# Side-chain swaps in a minibinder against ribosomal protein uS8

The target is uS8 from Katanobacteria, a protein of the small ribosomal subunit. The binder is a helical minibinder of 68 residues.

Target sequence: MDKIANLISSLKNATMAGKSSVETGLFKQGKEILEVFKSKGLIKGLKVFKDEESGFKGMHIDLVDLNGAVRKLETVRLSKPGRRVYSDFKKLLKVKNGLGVLVVSTSRGMMGGEEARKKKLGGELICKAHFI

Starting binder: GEEEELQSELMDLLGEMPMTVPRMVRAAQVLQKLGFSKKEAYLIVKFFAMEADDPELIRRFKEAFEAQ

Structure prediction before any mutation:
Amino acid sequence: MDKIANLISSLKNATMAGKSSVETGLFKQGKEILEVFKSKGLIKGLKVFKDEESGFKGMHIDLVDLNGAVRKLETVRLSKPGRRVYSDFKKLLKVKNGLGVLVVSTSRGMMGGEEARKKKLGGELICKAHFI
Amino acid sequence: GEEEELQSELMDLLGEMPMTVPRMVRAAQVLQKLGFSKKEAYLIVKFFAMEADDPELIRRFKEAFEAQ
């Protein structure tokens, strides 16, 4: 099971369906990816919650809208267990027009490719997302 | 090694603009050599090509790669 692939597919599908929000289960890498998405404006907000009765922990994700319509996201999973994709910092390329992010897992944590390049950190290419 | 060279080639192919159909096909082939299925390789390269905002490029890539 690839929780990251499921997360980014859920985001894409929710935006394609015109939903203003989506809820998912909480996991460390998922929260880190979504914080990067939030910092780049690909999601509007992120809240962690816990259902006190069941103990279920999740994330509530507010999606971005423009003029009352949810902005559609396209996403792709890159590196997977058993099939790694990685790059040094010099080959981490800018996302054109700032409408997206390449998420890189570095020794200093997950960050966008632009931030990783500035910090001279290479790493594993986790996923990519941008508005369509 | 060979995998490191494939990884380097992949990053060069996906990062160069403007994207062309031959480079996109090669990038997808490199992804297959790295263990991705044909479908996965197509979707990854298609997604990188979407930054060019050129639907005809994506259509031509699909046709060229499916003919492989």

The site is a stretch of target strands and loops with a short helix beside it. Binder helix 1 lies along target R84 to K91, the binder loop carrying F36 meets target L78, R83 and V85, and binder helix 3 crosses the strands bearing target E74, V76, K128 and H130.

Every structure and binding effect here is computed, and however plausible, none is measured. Each variant is compared with the parent sequence, the best design up to that point. Swapped residues always belong to the binder.

## The loop and helix 1

Honestly, the E4→N, F36→I mutant looks like a step backward in the prediction. In the parent, E4 has no lasting contact, while the F36 ring rests against target L78, R83 and V85. The variant cannot be placed reliably on the target. Losing the ring is the likelier cause, though the two swaps are not separated.

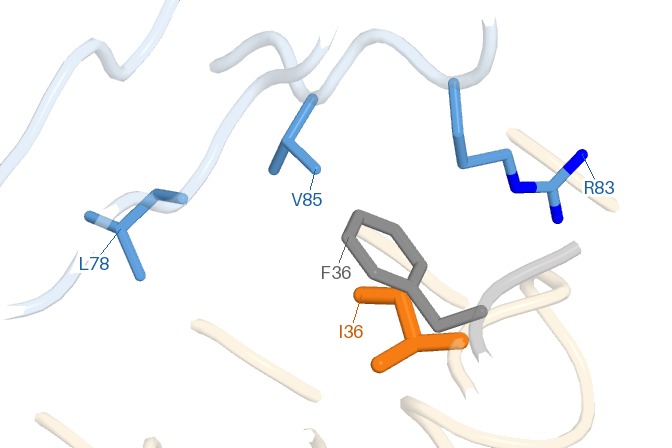
F36→I beside target L78, R83 and V85, with the old side chain gray, the new one orange and target residues blue. These views use one predicted model apiece and draw its polar contacts as dashes; only those that persist from model to model count as bonds in the text.

Q7→N with M24→S gets a computed call of much better. Asparagine keeps glutamine's hydrogen bonds to the backbone of target R84 and Y86, and now leans on Y86. Binder E3 also reaches Y86, while binder E40 loses its salt bridge to target K80. The shorter amide may seat helix 1 more snugly, but position 24, which has no steady contact before or after, could contribute through the fold. Both swaps enter the parent sequence.

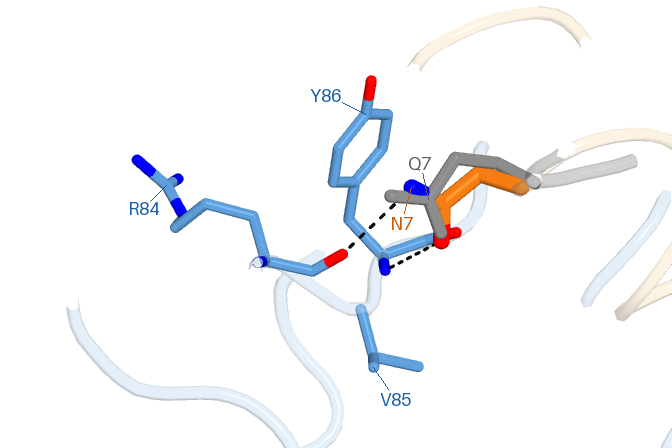
Q7→N beside target R84, V85 and Y86.

## Helix 3 and helix 1

L43→R is annotated as probably neutral for predicted binding. Leucine makes no regular contact. Arginine forms a salt bridge with target E74, hydrogen-bonds to the T75 backbone and lies against V76, but also comes near the positive K12 of the target. Repulsion may offset the gains, or this edge position may matter little. The parent keeps L43.

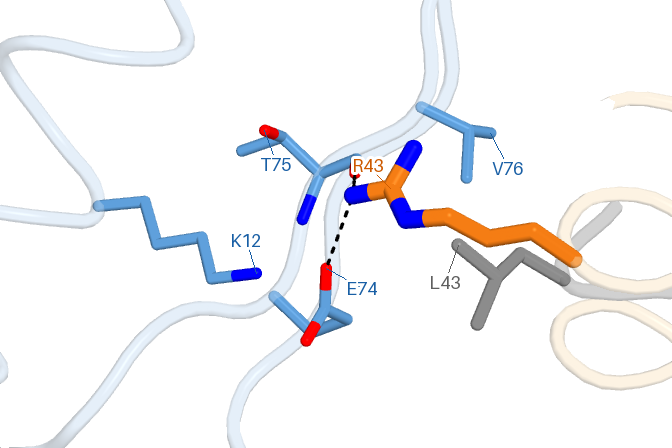
L43→R beside target K12, E74, T75 and V76.

The variant with L10→E and E40→R is modelled as sharply affinity-lowering, and no dependable complex emerges. L10 only grazes target V85, so a charge there may chiefly disturb the binder's own packing. E40 pairs with target R83, and arginine would turn that attraction into repulsion. Either swap could be responsible.

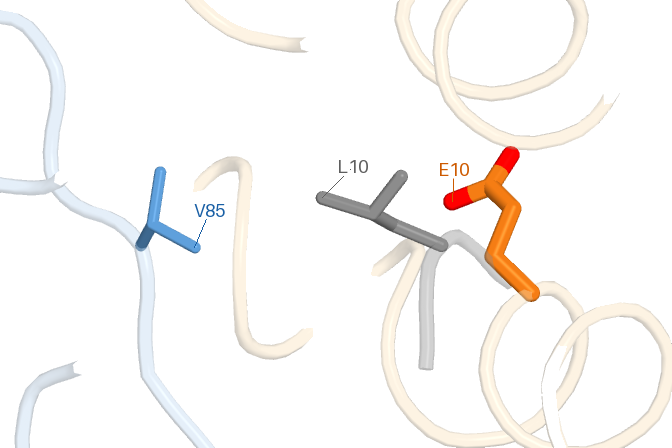
L10→E near target V85, with the variant laid onto the parent's pose.

After S8→D and M11→A, predicted binding is much weaker. The hydrogen bond from S8 to target K91 becomes a backbone one, and the aspartate forms no salt bridge. Alanine still touches target S87 and K91 but falls short of L125, which methionine reaches. Other contacts shift, with binder F36 leaving target L78 and binder F48 meeting it. A hollow where methionine sat is a plausible cause, though neither swap is isolated.

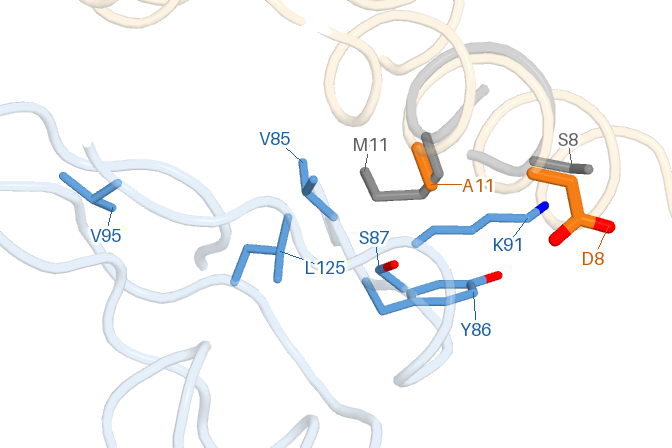
M11→A and S8→D among target V85, Y86, S87, K91, V95 and L125.

Swap in F47→Y and E51→D, and the model gives a far weaker binder with no settled position. In the parent, F47 covers target E74, T75, V76, K128 and H130, and E51 lies by the loop at target K96 and G98. Tyrosine's hydroxyl may crowd that surface or lack a partner there, but the shortened acid is a confounder.

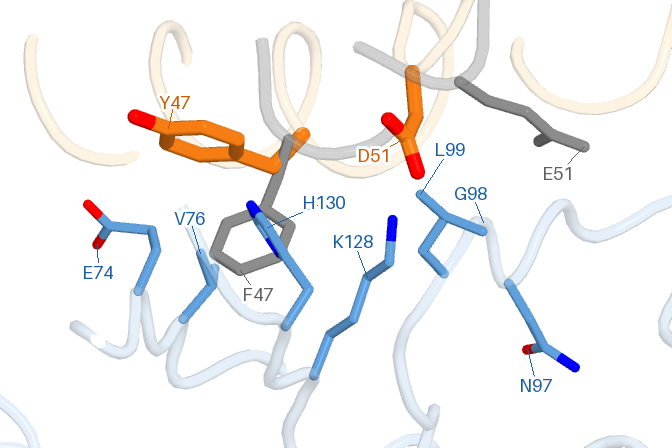
F47→Y and E51→D among target E74, V76, N97, G98, L99, K128 and H130.

## Helix 1 and its flanking contacts

The N7→Q, S8→E mutant looks like a long step backward in the model, which finds no trustworthy placement. The parent's N7 bonds to the backbone of target R84 and Y86, and S8 to K91. Glutamine does dock in the starting design, so its return may not be the whole explanation. Glutamate might seem a natural partner for K91, but this pair shows no benefit from it.

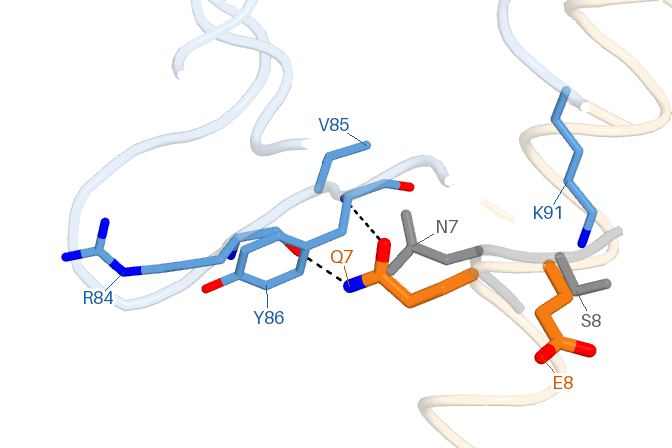
N7→Q and S8→E beside target R84, V85, Y86 and K91.

For E3→G with E40→Y, the predicted call is much worse, and the docking is uncertain. Glycine removes the side chain that lies against target R84 and Y86 and may fray the helix. Tyrosine cannot supply E40's salt bridge to target R83. Their shares of the loss are unknown.

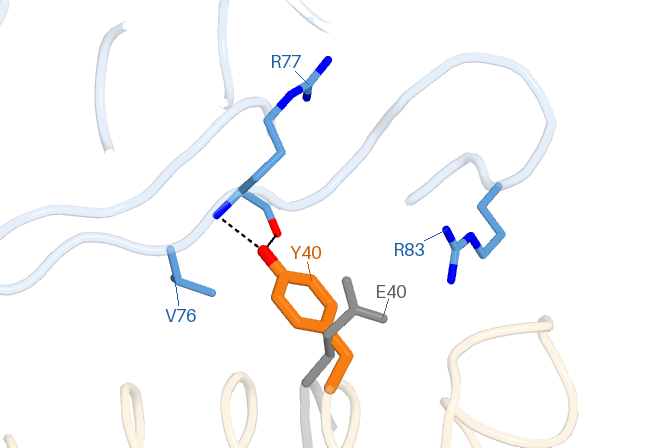
E40→Y beside target V76, R77 and R83.

N7→K alone is annotated as probably a far worse binder, with no reliable modelled complex. Asparagine's short amide can both donate and accept hydrogen bonds at the edge of the target strand around Y86. Lysine is longer, only donates, and brings positive charge near target R83 and R84, all of which plausibly spoils the fit.

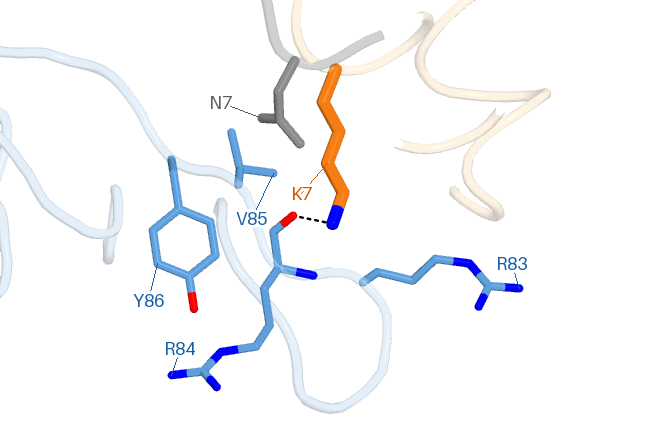
N7→K beside target R83, R84, V85 and Y86.

Variant L43→V is predicted to be affinity-preserving. Valine touches target V76, which leucine does not steadily do. As with arginine, new contact brings no clear gain, suggesting a tolerant position on the rim. The parent stays as it is.

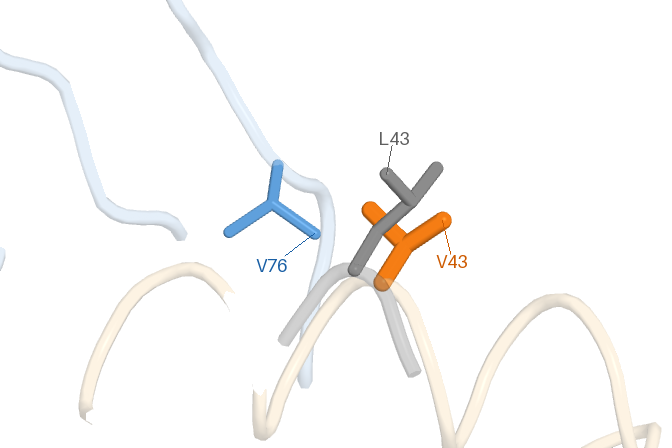
L43→V beside target V76.

Following N7→E, computed binding is much weaker, and the binder finds no convincing seat. Glutamate could complement the nearby target arginines, but it cannot donate a hydrogen bond to a backbone carbonyl. With both charges faring badly, this position seems to need a short, neutral amide.

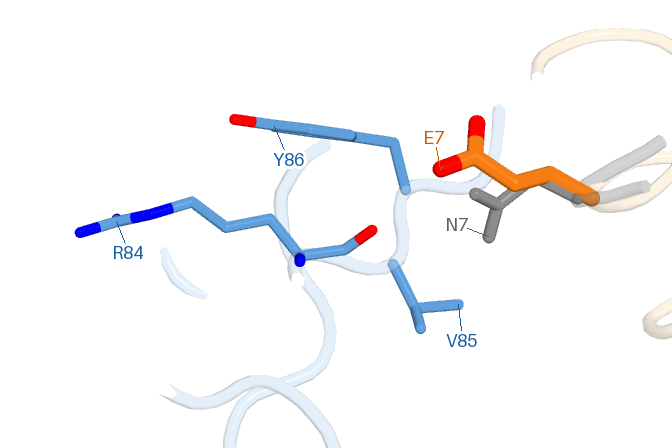
N7→E beside target R84, V85 and Y86.

## Helices 2 and 3

Swap in L34→D and the binder is predicted to end up much weaker, its placement unresolved. L34, at the end of helix 2, only brushes target G82, R83 and R84. An acid might be expected to suit those arginines, so the contacts do not explain the result. Aspartate may instead unsettle the helix end leading into the F36 loop.

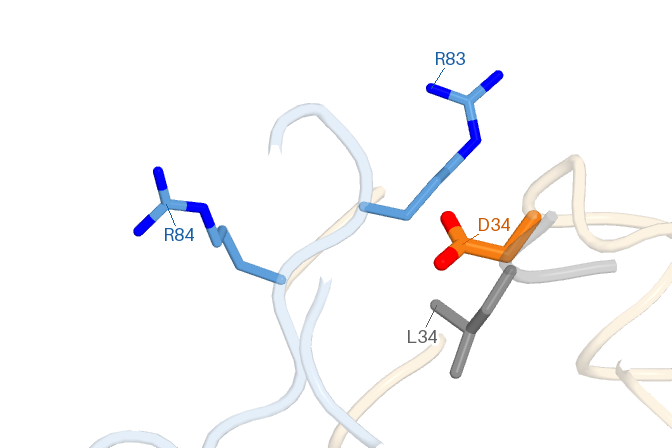
L34→D beside target R83 and R84.

The E40→M, E51→Q mutant looks like a large step backward computationally, with no well-defined complex. Two negative charges disappear opposite a lysine- and arginine-rich surface: E40's at target R83 and E51's near target K96. Losing the R83 salt bridge is a recurring suspect, but E40 is never changed alone.

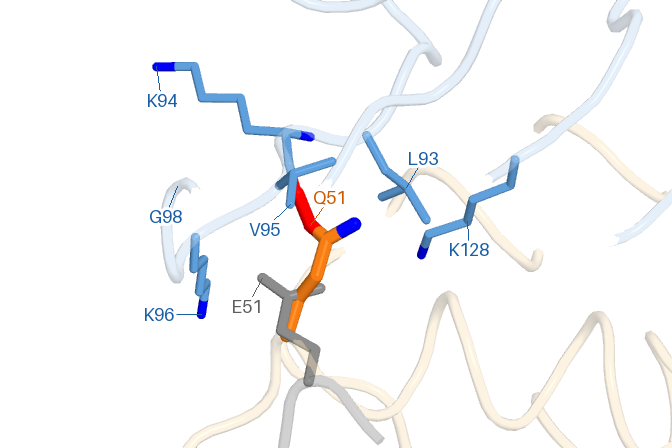
E51→Q among target L93, K94, V95, K96, G98 and K128.

R23→S with F47→V draws a predicted call of better. Position 23 has no steady target contact either way. Valine retains target E74, V76 and K128 while giving up T75 and H130, and neighboring binder F48 gains contact with target L78. A smaller side chain may let helix 3 settle onto the strands, which would also fit the tyrosine result, although an indirect effect of S23 is possible. Both swaps join the parent sequence.

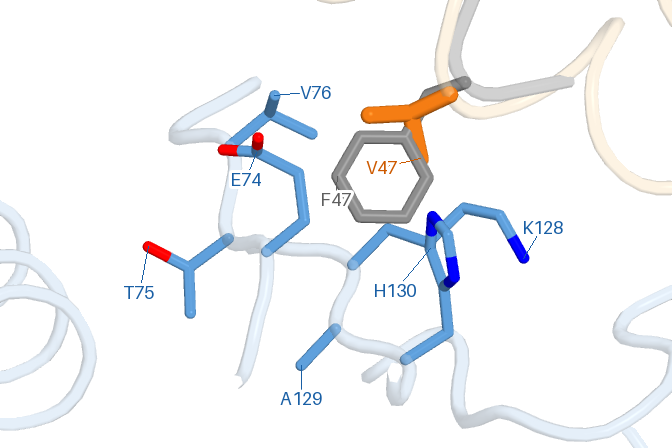
F47→V among target E74, T75, V76, K128, A129 and H130.

## Helix 1 by the target helix, and the hydrophobic patch

G15→L is annotated from the model as probably a better binder. Glycine only skims target K94 and V95, whereas leucine rests against K91. Binder M11 gains target Y86, M50 gains I132 and E51 gains H130, while E3 leaves Y86 and N7 loses its bond to the R84 backbone and a contact with V85. Leucine likely helps by covering the lysine's nonpolar stem and by favoring a helix more than glycine does. It is carried forward.

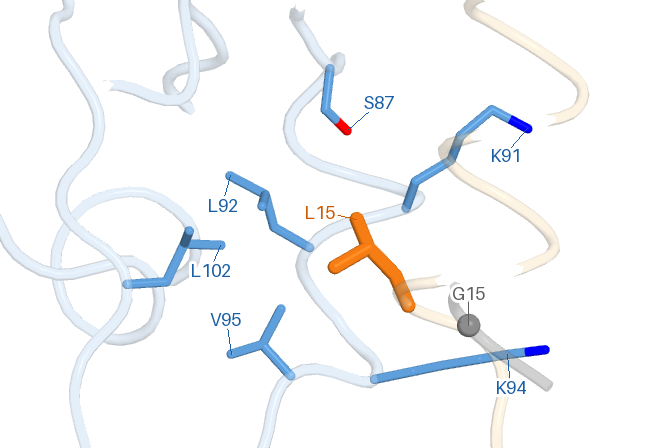
G15→L among target S87, K91, L92, K94, V95 and L102.

Variant F36→L is computed to be strongly affinity-lowering, and its binding mode is unclear. This time the ring is removed with no accompanying swap. Leucine is hydrophobic too, so phenylalanine's broad, flat face is probably what spans target L78, R83 and V85. The earlier isoleucine variant agrees.

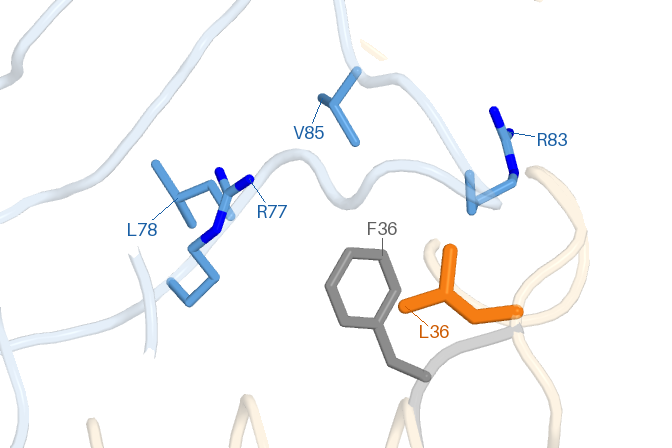
F36→L beside target R77, L78, R83 and V85.

With F48→G and M50→L, modelled binding is far weaker and no credible arrangement is found. F48 lies against target L78 and K128, and M50 against E74, H130 and I132. Glycine would leave a cavity and loosen helix 3, making it the stronger suspect, though branched leucine may also fit less well than methionine.

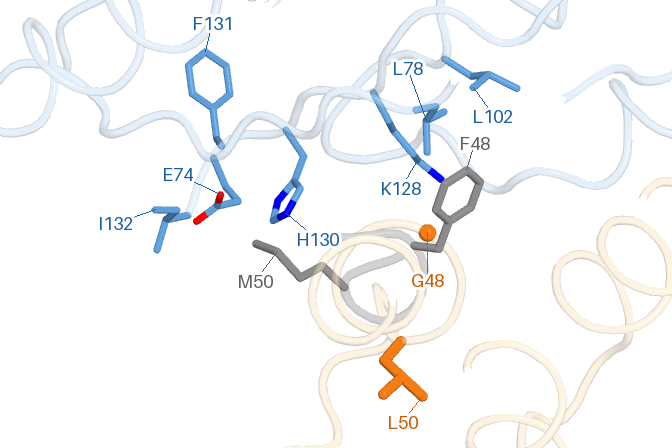
F48→G and M50→L among target E74, L78, L102, K128, H130, F131 and I132.

## The strand edge and the rim

Swap in N7→M and the prediction is a weaker binder. Methionine lies against target V85 and Y86 but cannot make asparagine's hydrogen bond to the Y86 backbone. Binder S8 gains a bond to target K91 and E40 a salt bridge to K80, while F36 slips off L78. Nonpolar contact apparently does not replace the amide.

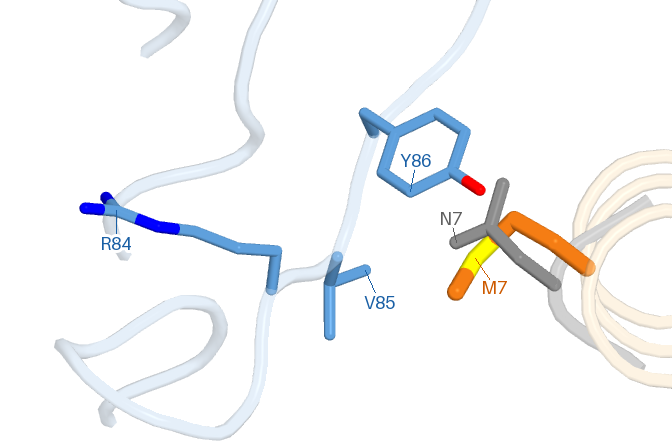
N7→M beside target R84, V85 and Y86.

Honestly, the L34→S, E51→D mutant looks like a wash in the prediction. Serine still grazes target R83. Aspartate keeps the salt bridge to target K128 but loses the packing against K128 and H130, and binder M50 adds a backbone hydrogen bond to H130. This suggests that aspartate itself, more than the loss of leucine, is the trouble at 34. It also points toward tyrosine in the earlier F47→Y, E51→D pair, although the parent differs. Neither swap is kept.

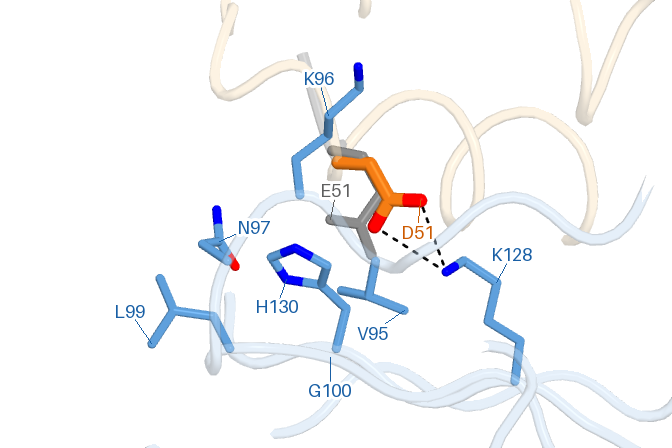
E51→D among target V95, K96, N97, L99, G100, K128 and H130.

## What the target asks of a binder

The best design carries Q7→N, G15→L, R23→S, M24→S and F47→V. It is predicted to bind far better than the start, with a confidently modelled interface.

Final binder: GEEEELNSELMDLLLEMPMTVPSSVRAAQVLQKLGFSKKEAYLIVKVFAMEADDPELIRRFKEAFEAQ

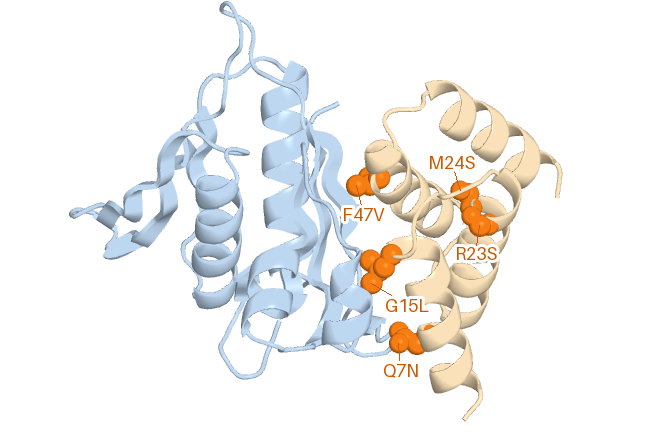
The final complex, with the target pale blue, the binder pale orange and side chains that differ from the start as orange spheres.

On helix 1, the predictions favor a short, neutral amide at binder position 7, hydrogen-bonded to the target Y86 backbone. They also favor leucine over glycine at 15, against target K91. Binder M11 reaches target L125, and D12 pairs with K91.

In the loop, the predictions favor an aromatic ring at binder position 36, over target L78, R83 and V85. On helix 3, the best model has hydrophobic side chains at 44, 48 and 50 and a compact one at 47, covering the surface from target V76 and L78 to I132. Binder E40 and E51 pair with target R83 and K128, and binder K46 with target E74. Positions 43 and 51 appear to allow some variation, provided perhaps that 51 stays acidic.

The clearest things to avoid, by these predictions, are charge or a long nonpolar chain at 7, an aliphatic replacement at 36 and aspartate at 34. Paired swaps also argue, less directly, against shrinking M11 or F48, enlarging 47 and removing the acid at 40.